# Nanobody substitutions against a putative Spiroplasma choline kinase

The target is a putative choline kinase from Spiroplasma, or possibly one domain of that protein.

Target sequence: MKYKCWKKLALGITNQNYLTNNNLFVRYSLPDTAFYLDHQNEIKVLEALKTTPWTIPIVDYGFEENNFYLVSHYLTNSTTIDANNLTPSLLKEASTLLKNLWAIKIDNDVVFNPKQFLNNFKVKIKTPLVDLTGYEKTIDYQKLATPTKDLVLCHNDLNPGNFLISKNKMYLIDFEYAMYNDRLFDIGSFISETLTKQEDINLWLTFFDLSPQEKEKLAAWINYQNILWIYWATYMYQERQNPIFYDIILAKYQKLKQEGQRF

The site combines helices and loops with a small stretch of strand. On one side, a helical face runs from Pro243 to Glu259, beside Glu193 and Thr196. On the other lie the loops bearing Thr80, Asp82, Asn84 and Asp174.

The binder is a 119-residue nanobody, numbered sequentially along its chain rather than by an antibody scheme.

Starting nanobody: QVKLQESGGGLVQPGGSLRLSCASSVPLYFFHIMGWYRQAPGKQRELVAGIRLSGITNYADSVKGRFTISRDDAKNTVFLQMNSLTTEDTAVYYCNAERYGSYIVLEYWGQGTQVTVSS

Co-folded model of the target and the binder:
């Protein structure tokens, strides 16, 4: 092992995370995610981001026993965005980070395929825990289709923990899902994962100048990803049997039933 | 803002009962786990009871059989029924909720409500 992992962190629910004795963060990927994560593409994304001031520099990466690992500096005394610390200036800064990411160009880019990505989980689930059949039929893949000219490098996994704040500077982290996609996916992920009040959603949307057609497509993306992540959590519960994934399934399912009309 | 507001604390005689409430400004399914912690003077904050979305509960050994946690999703409220109280139960009681993300556990805390058990 190249890095002596000094302390296993209790952070995160998908990867194994460690802090080394010289203040490095190590993310160790597990085999049960290999069918849906493209770490070769992640490397290309990280290389394209290496000179940006709004990402954390990568110290090293590689494969150990066919499992991908990533090493970065550990930002001490950092916080994240969540619903309790939102301000208009934090929302504007988050929107600026997304626009900066969407402007990055990568050769030989990988494009997100929403039907295939969802199906990758669905075919591996042996025992569904909630009934998604009616909800899955509401996904309008024709509406989600995105012309090549509109594809940008998206994060594709925006949750509050992926925005770090240290010394009044915001960083975007965790690019394991990053690939070319519709920017509306990222805008919708932030709404779904972070925002609880309509006033904050309205403010968030002002930073992107969306047309009525784009707002309809945004709603379609929010519907898709709310269903997608239940399939993901069901697969993860099946493989890991960690009760936190069952909590995630139930939380997202109840949200899907009650908040599908909020936007 | 996500807010958790406790109520129902107060002064009670040993052997008595109190019911604490924690009202949430957002639906309870926003959180993955909710619970109650307490902190007595000069002591560390300790877990009292937790409840998952599934309804599965857990309790500290010192309160098992005497305390019951429950949730009412329609009212966005979590309750702690405290029976057979003793002076060792005197503390500030805090509502807590957790939401899990990729690299973070987001925690939400109420401001606390005082419970005093004395003759």
């Amino acid at each position: 092992m190249k890095y002596k992992c000094w302390k296993k962190l209790a952070l995160g629910i998908t990867n194994q995370n460690y802090l080394t004795n010289n203040n490095l963060f190590v993310r160790y990927s597990l085999p049960d995610t290999a069918f849906y994560l493209d770490h070769q593409n992640e490397i290309k994304v990280l290389e394209a981001l290496k000179t940006t001031p709004w990402t954390i520099p990568i110290v090293d990466y590689g494969f150990e026993e066919n499992n991908f690992y990533l090493v970065s500096h550990y930002l001490t005394n950092s916080t994240t965005i969540d619903a309790n610390n939102l301000t208009p200036s934090l929302l504007k800064e988050a929107s600026t980070l997304l626009k900066n990411l969407w402007a990055i160009k990568i050769d030989n880019d990988v494009v997100f395929n929403p039907k295939q990505f969802l199906n990758n989980f669905k075919v591996k689930i042996k025992t569904p825990l909630v009934d998604l059949t009616g909800y899955e039929k509401t996904i309008d893949y024709q509406k989600l289709a995105t012309p090549t000219k509109d594809l940008v490098l998206c994060h594709n996994d925006l949750n509050p923990g992926n925005f770090l704040i240290s010394k009044n500077k915001m960083y975007l982290i965790d690019f394991e899902y990053a690939m070319y996609n519709d920017r509306l996916f990222d805008i919708g992920s932030f709404i779904s994962e972070t925002l609880t009040k309509q006033e904050d959603i309205n403010l968030w949307l002002t930073f992107f100048d969306l047309s009525p057609q784009e707002k309809e497509k945004l709603a379609a993306w929010i519907n898709y990803q709310n269903i997608l992540w239940i399939y993901w959590a069901t697969y993860m519960y099946q493989e890991r049997q960690n009760p936190i994934f069952y909590d995630i399934i139930l939380a997202k399912y109840q949200k899907l039933k009650q908040e599908g009309q909020r936007f | 803002q996500v807010k958790l507001q406790e109520s129902g604390g107060g002064l009670v005689q040993p052997g008595g009962s109190l019911r604490l409430s924690c009202a949430s400004s957002v639906p309870l399914y926003f959180f993955h786990i909710m619970g109650w912690y307490r902190q007595a003077p000069g002591k560390q904050r300790e877990l009292v009871a937790g409840i998952r979305l599934s309804g599965i509960t857990n309790y500290a050994d010192s309160v098992k059989g005497r305390f019951t946690i429950s949730r009412d999703d329609a009212k966005n409220t979590v309750f702690l029924q405290m029976n057979s109280l003793t002076t060792e139960d005197t503390a500030v009681y805090y509502c807590n909720a957790e939401r899990y993300g990729s690299y973070i556990v987001l925690e939400y805390w109420g401001q606390g409500t005082q419970v005093t058990v004395s003759s």

Its CDR1 and CDR2 mainly face the helical side, while CDR3 reaches across to the loops and strands. All structures and binding effects here are model predictions, and experiments might show otherwise. Each mutant is compared with the baseline, the best design up to that point.

## Phe30Trp and Leu53Arg

Combining Phe30Trp in CDR1 with Leu53Arg in CDR2 is predicted to impair binding severely. In the baseline, Phe30 rests against target Thr196, and Leu53 against target Leu250 and Ala251. The mutant cannot be placed reliably, so its contacts are unknown. A charged arginine may suit that nonpolar patch poorly, but this pair alone cannot show which substitution is responsible. Neither is kept.

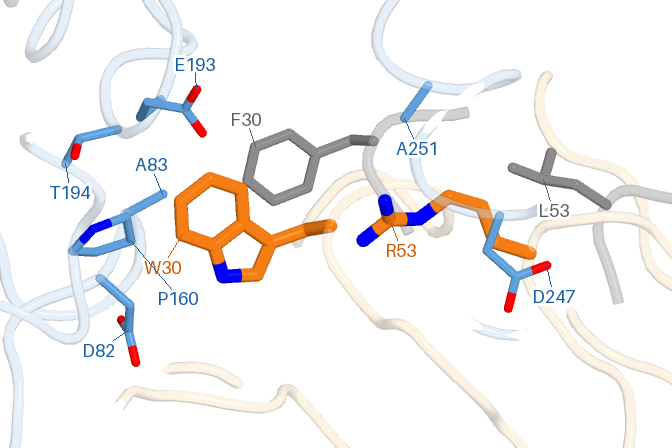
Phe30Trp and Leu53Arg near target Glu193, Thr194, Asp247 and Ala251, with old side chains in gray, new ones in orange and target residues in blue. Only one of the repeated predictions is pictured each time, with dashes for its possible hydrogen bonds; the discussion ignores those that don't recur across predictions.

## Leu106Tyr

Leu106Tyr, in CDR3, leaves predicted binding essentially unchanged. Like the leucine, the tyrosine lies against target Asp82 and Pro160, and it adds hydrogen bonds to Thr80 and the backbone of Ile81 and Gly161. Binder Tyr108 also gains a hydrogen bond to target Asp82. These bonds may merely repay the cost of stripping water from the polar groups. Leu106 stays.

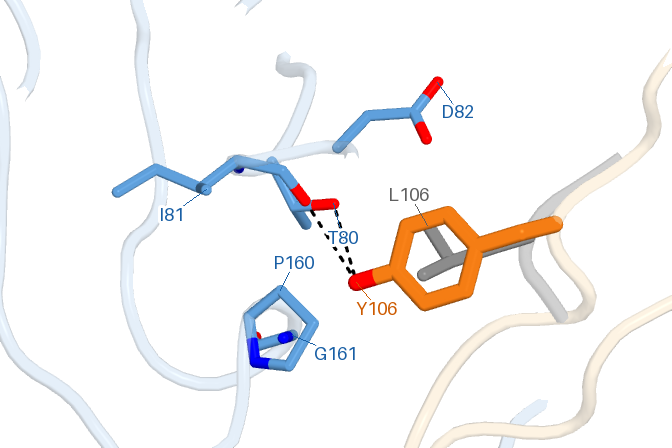
Leu106Tyr beside target Thr80, Ile81, Asp82, Pro160 and Gly161.

## Tyr29Met and Phe30Leu

The CDR1 double mutant Tyr29Met with Phe30Leu ranks far worse. Baseline Tyr29 lies along target Gln254, Lys255, Gln258 and Glu259, hydrogen bonding to the last, while Phe30 meets target Thr196. With both rings replaced by flexible aliphatic chains, no dependable binding geometry emerges. Lost aromatic surface is a plausible cause, though the two effects cannot be separated, and the baseline stands.

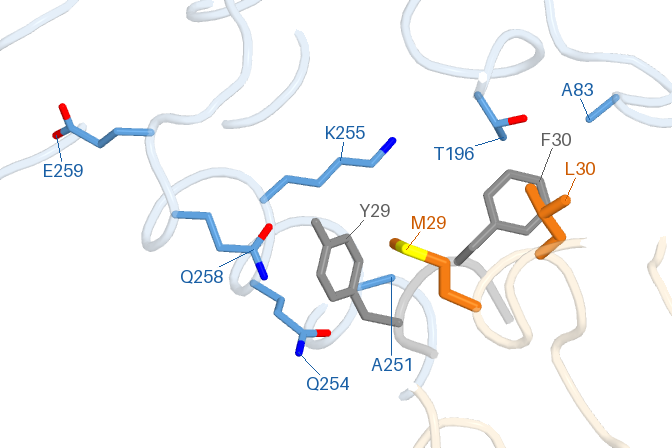
Tyr29Met and Phe30Leu with target Thr196, Gln254, Lys255, Gln258 and Glu259.

## His32Gly

His32Gly is computed to be strongly unfavorable. This CDR1 histidine sits against Asp247 and Ile248 on the target helix, and without it the model finds no convincing placement for the nanobody. Glycine offers no side chain to cover that surface and may also loosen the loop. The histidine is retained.

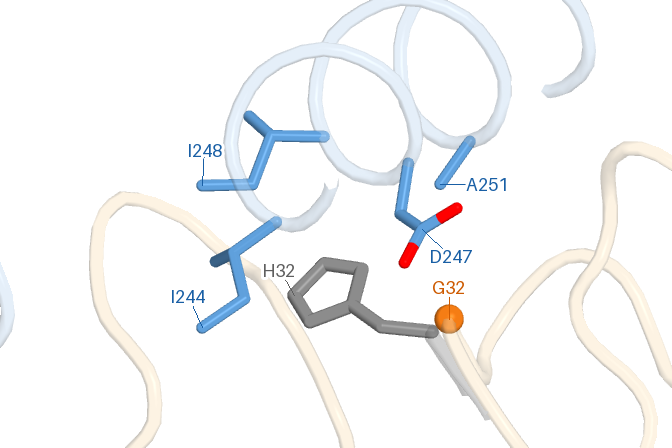
His32Gly next to target Ile244, Asp247, Ile248 and Ala251.

## Tyr29Arg

With Tyr29Arg, the nanobody is expected to be a much weaker binder. Arginine could in principle pair with target Glu259, the tyrosine's hydrogen-bond partner, but the mutant has no well-defined bound position. I suspect the flat ring fits along the helix in a way a flexible chain cannot, and target Lys255 may repel the added charge. Tyr29 remains.

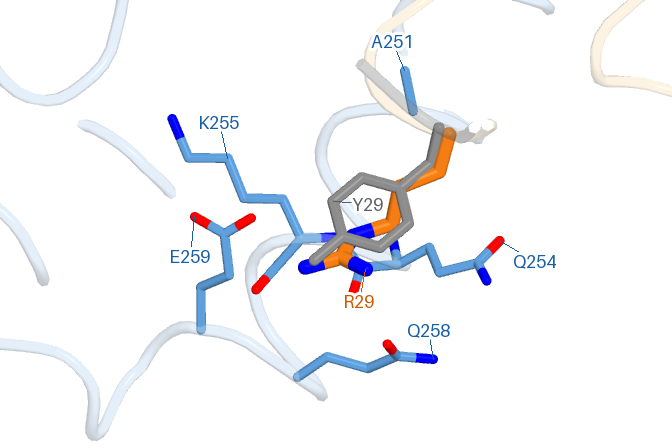
Tyr29Arg, laid onto the earlier design's pose, with target Gln254, Lys255, Gln258 and Glu259.

## Arg99Tyr

Arg99Tyr, in CDR3, is predicted to diminish binding sharply. The arginine forms a salt bridge with target Glu193 and also hydrogen bonds to that residue's backbone. Tyrosine is bulky but neutral, so it cannot supply the ion pair, which may be why the modelled complex becomes uncertain. The substitution is dropped.

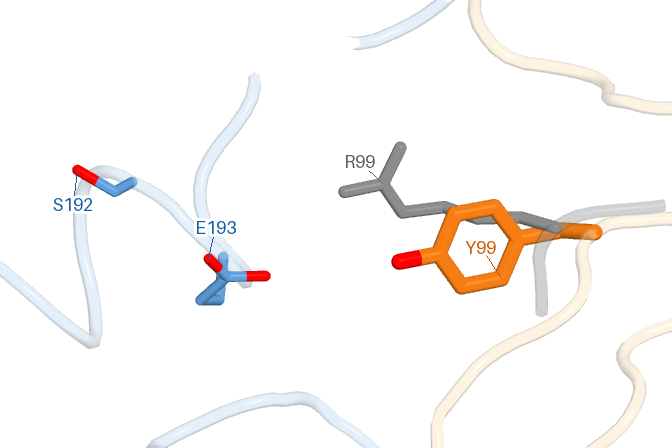
Arg99Tyr facing target Ser192 and Glu193.

## Ile33Arg and Leu53Glu

Together, Ile33Arg in CDR1 and Leu53Glu in CDR2 rank worse than the baseline. Ile33 only grazes target Asp247, and the arginine finds no lasting partner. Glu53 keeps the leucine's contacts with target Leu250 and Ala251 and also meets Asp247, bringing like charges close together.

Elsewhere, binder Tyr29 gains contact with target Ala251 and binder Tyr100 with target Ile248, but the backbone hydrogen bond from binder Val2 to target Asn84 disappears. Either new charge could be the liability, and neither is carried forward.

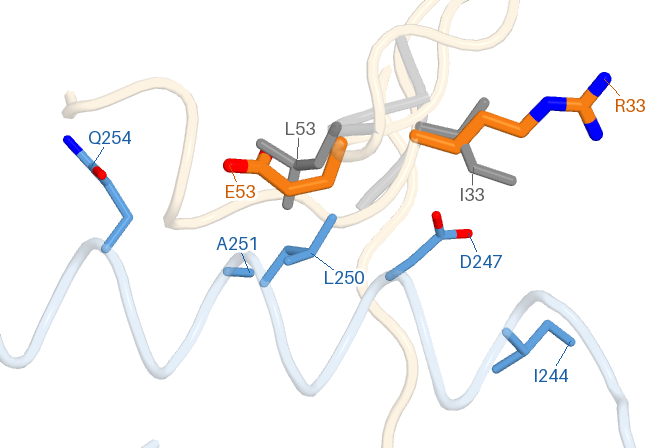
Ile33Arg and Leu53Glu near target Asp247, Leu250 and Ala251.

## Tyr103His

Tyr103His is computed to be roughly neutral. This CDR3 tyrosine touches target Asn17, Phe25, Arg27 and Asp174, with a hydrogen bond to Arg27. The smaller histidine gives up the strand residues and settles against Gly161 and Asp174, hydrogen bonding to the backbone of the former and to the aspartate. It looks like an even trade, so the baseline keeps Tyr103.

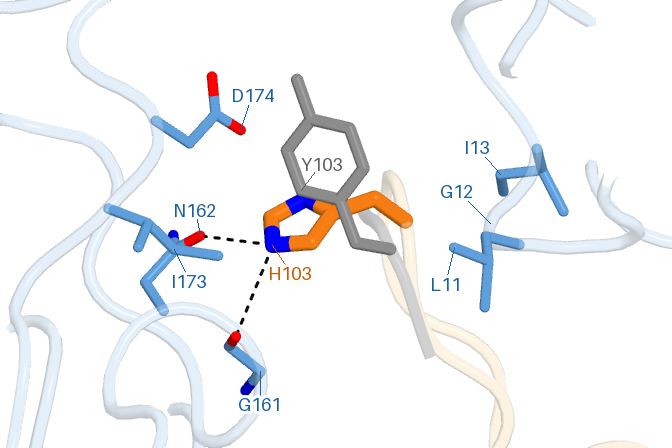
Tyr103His among target Gly161, Asn162, Ile173 and Asp174.

## Phe30Trp

On its own, Phe30Trp is predicted to improve binding. The indole keeps the contact with target Thr196 and extends to Thr194, so the gain plausibly comes from a broader ring covering more surface. In CDR3, Tyr103 picks up target Ile173, while Ser102 loses its backbone hydrogen bond with target Ile13.

This mutant becomes the baseline. It also suggests that the earlier pairing with Leu53Arg suffered from the arginine, either alone or in combination with the tryptophan.

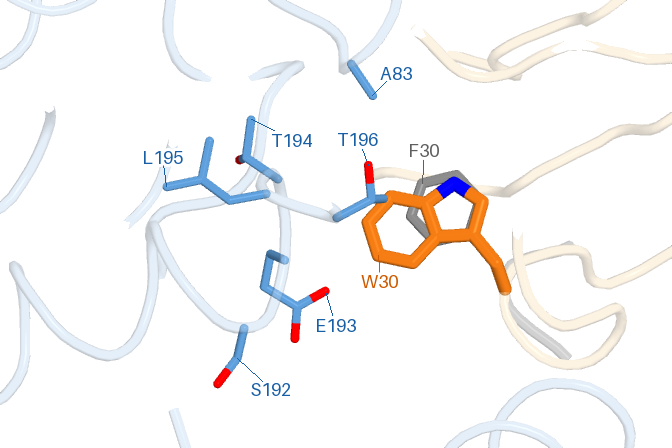
Phe30Trp against target Thr194, Leu195 and Thr196.

## Trp30Leu

Trp30Leu ranks far worse than the new baseline. Where tryptophan spans target Thr194 and Thr196, leucine leaves the nanobody without a credible docking arrangement. Hydrophobicity alone seems insufficient here: the order of tryptophan, then phenylalanine, then leucine points to a preference for a large, flat ring. Trp30 stays.

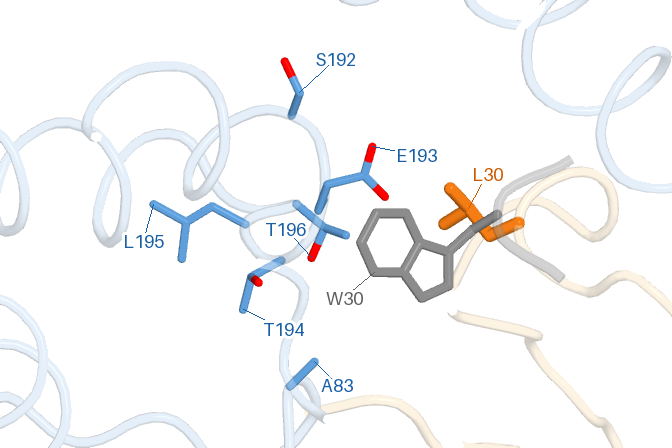
Trp30Leu beside target Thr194, Leu195 and Thr196.

## Trp30Val and Leu53Trp

A large loss of binding is predicted for Trp30Val combined with Leu53Trp. The baseline residues contact target Thr194 and Thr196, and Leu250 and Ala251, respectively, but the mutant's interface cannot be modelled with confidence. Given the result with leucine at position 30, the still smaller valine could be enough to explain this, so we learn little about tryptophan at 53. Both are discarded.

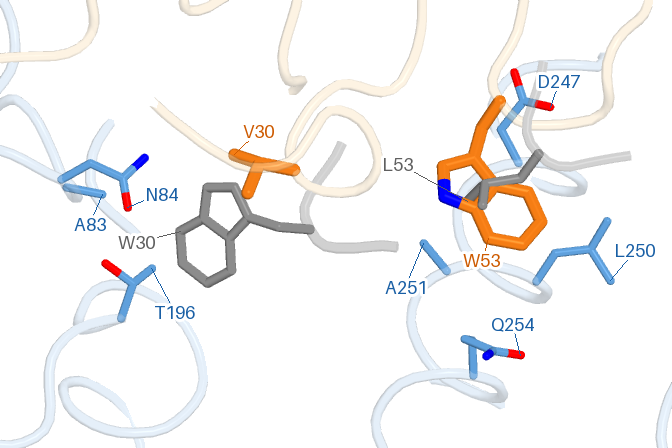
Trp30Val and Leu53Trp with target Thr196, Asp247, Leu250 and Ala251.

## Arg99Glu

The charge reversal Arg99Glu is computed to be highly unfavorable. It removes the salt bridge and backbone hydrogen bond to target Glu193, and no trustworthy complex results. A carboxylate in the arginine's place would be expected to repel that glutamate. The baseline keeps Arg99.

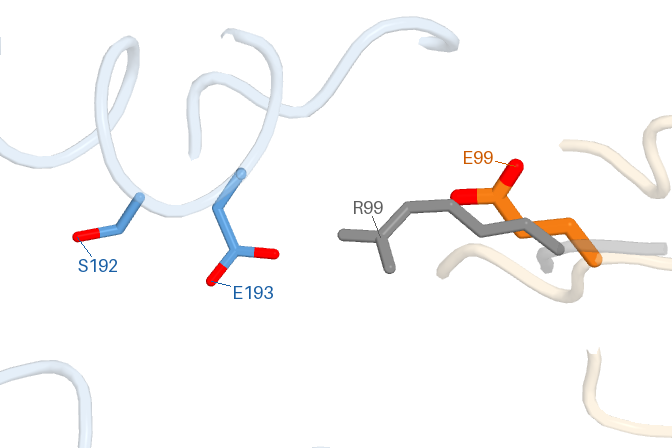
Arg99Glu opposite target Ser192 and Glu193.

## Ile104Val

Ile104Val, in CDR3, is predicted to boost binding. In the current baseline the isoleucine touches only target Thr80, whereas valine touches both Thr80 and Gly161. Trimming a carbon while keeping the branched shape may let the loop sit closer. However, the starting design's isoleucine also reached Gly161, so the contacts explain the gain only in part. Val104 joins Trp30 in the baseline.

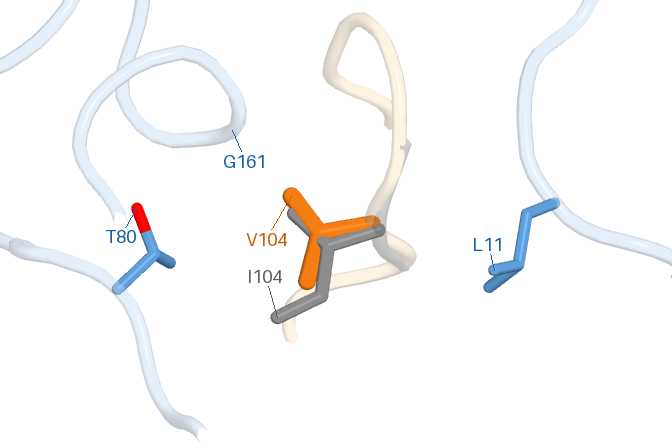
Ile104Val near target Leu11, Thr80 and Gly161.

## Leu53Ile and Ile56Val

The CDR2 mutant carrying Leu53Ile and Ile56Val is expected to be a stronger binder. Ile53 preserves the contacts with target Leu250 and Ala251 and adds Asp247, this time with an uncharged side chain. Position 56 has no persistent target contact before or after, and binder Gln1 loses a hydrogen bond to the backbone of target Asn84.

A closer fit at 53 is a reasonable guess, but an indirect effect of Val56 on the loop cannot be excluded. Both substitutions enter the baseline.

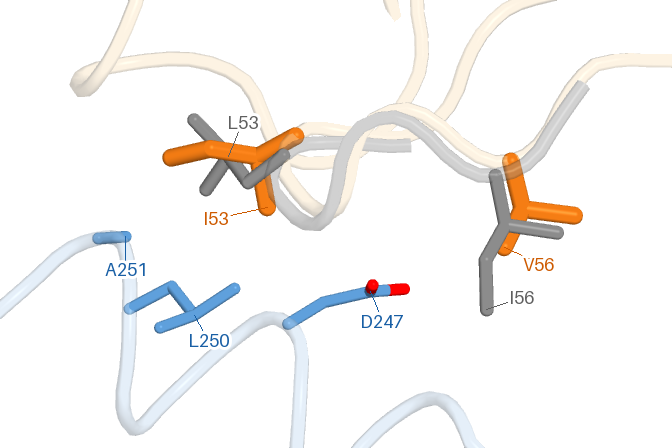
Leu53Ile and Ile56Val, shown with target Asp247, Leu250 and Ala251.

## Arg99Asn

Arg99Asn is predicted to impair binding greatly. The short, neutral asparagine makes no stable contact with the target, so the arginine's bonds to Glu193 are gone, and binder His32 loses its baseline contact with target Ile244. Tyrosine, glutamate and asparagine all fare badly here, which suggests a need for positive charge on a long side chain. Arg99 is retained.

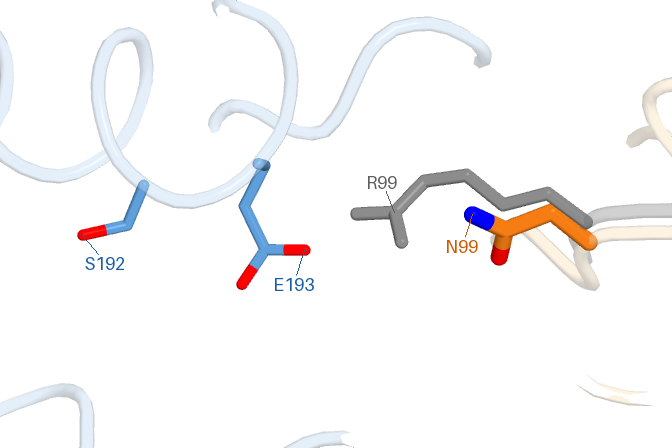
Arg99Asn near target Ser192 and Glu193.

## Tyr100Pro

In CDR3, Tyr100Pro ranks worse. Proline still touches target Ile244, as the tyrosine does, but binder His32 loses contact with that isoleucine and binder Arg52 no longer nestles against target Asp247. Proline's smaller surface and constrained backbone may shift how the neighboring loops meet the helix. Tyr100 stays.

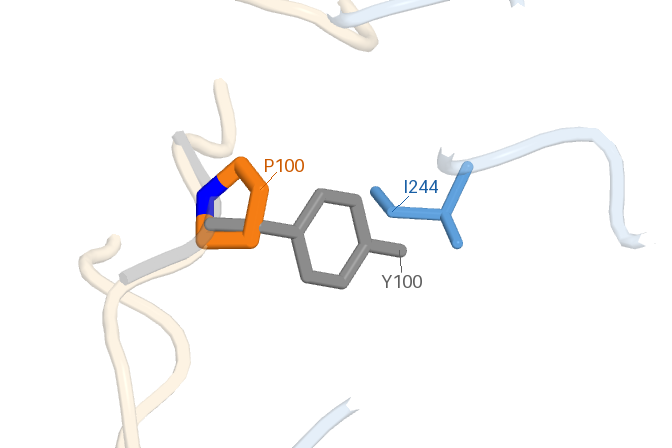
Tyr100Pro against target Ile244.

## Arg52His

Arg52His, in CDR2, is expected to give a far weaker binder. The arginine lies against target Pro243 and Asp247 and forms a salt bridge with the aspartate. Histidine still touches and hydrogen bonds to Asp247, but loses both the ion pair and Pro243. Binder Val2 also loses its backbone hydrogen bond to target Asn84, and binder His32 its contact with target Ile244. A shorter, mostly neutral side chain seems a poor replacement, and Arg52 remains.

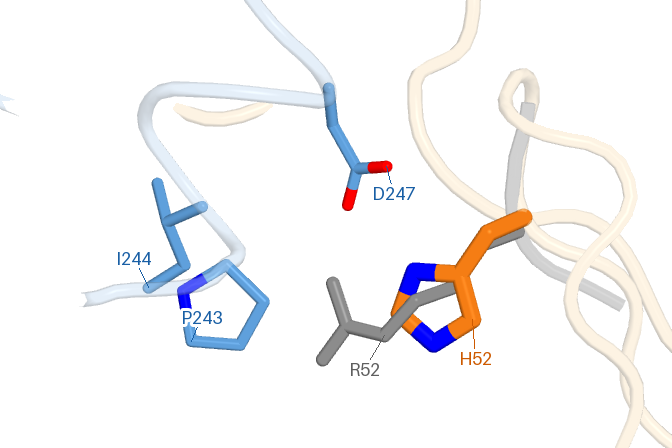
Arg52His with target Pro243, Ile244 and Asp247.

## The resulting design

The best design carries Phe30Trp, Leu53Ile, Ile56Val and Ile104Val. It ranks far better than the starting nanobody, and its interface is predicted with confidence.

Final nanobody: QVKLQESGGGLVQPGGSLRLSCASSVPLYWFHIMGWYRQAPGKQRELVAGIRISGVTNYADSVKGRFTISRDDAKNTVFLQMNSLTTEDTAVYYCNAERYGSYVVLEYWGQGTQVTVSS

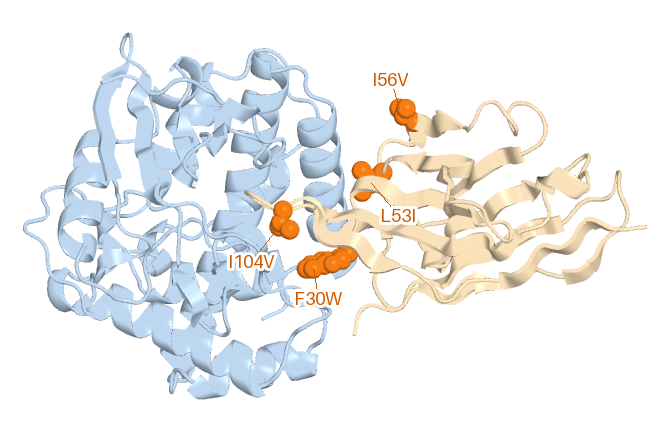
The whole final complex, with the target in pale blue, the nanobody in pale orange and the side chains that differ from the start as orange spheres.

## What this target wants

The predictions favor long, positively charged side chains opposite two target carboxylates: binder Arg99 at Glu193 and binder Arg52 at Asp247. Every replacement tried at these positions is computed to be very costly, even one that keeps a hydrogen bond.

They also favor rings on the binder: Tyr29 along the target helix from Gln254 to Glu259, Trp30 over target Thr194 and Thr196, His32 against target Asp247 and Ile248, and Tyr100 at target Ile244. Avoid arginine at 29, smaller aliphatic residues at 30, glycine at 32 and proline at 100.

Compact, branched hydrophobic residues appear to suit binder position 104, where valine meets target Thr80 and Gly161, and position 53, beside target Leu250 and Ala251. The case for isoleucine at 53, and against charge there, rests only on double mutants. Binder positions 103 and 106 seem more tolerant, accepting histidine and tyrosine respectively, but new hydrogen bonds there bring no predicted gain. Overall, the modelling favors keeping the salt bridges and rings in place and refining the fit around them.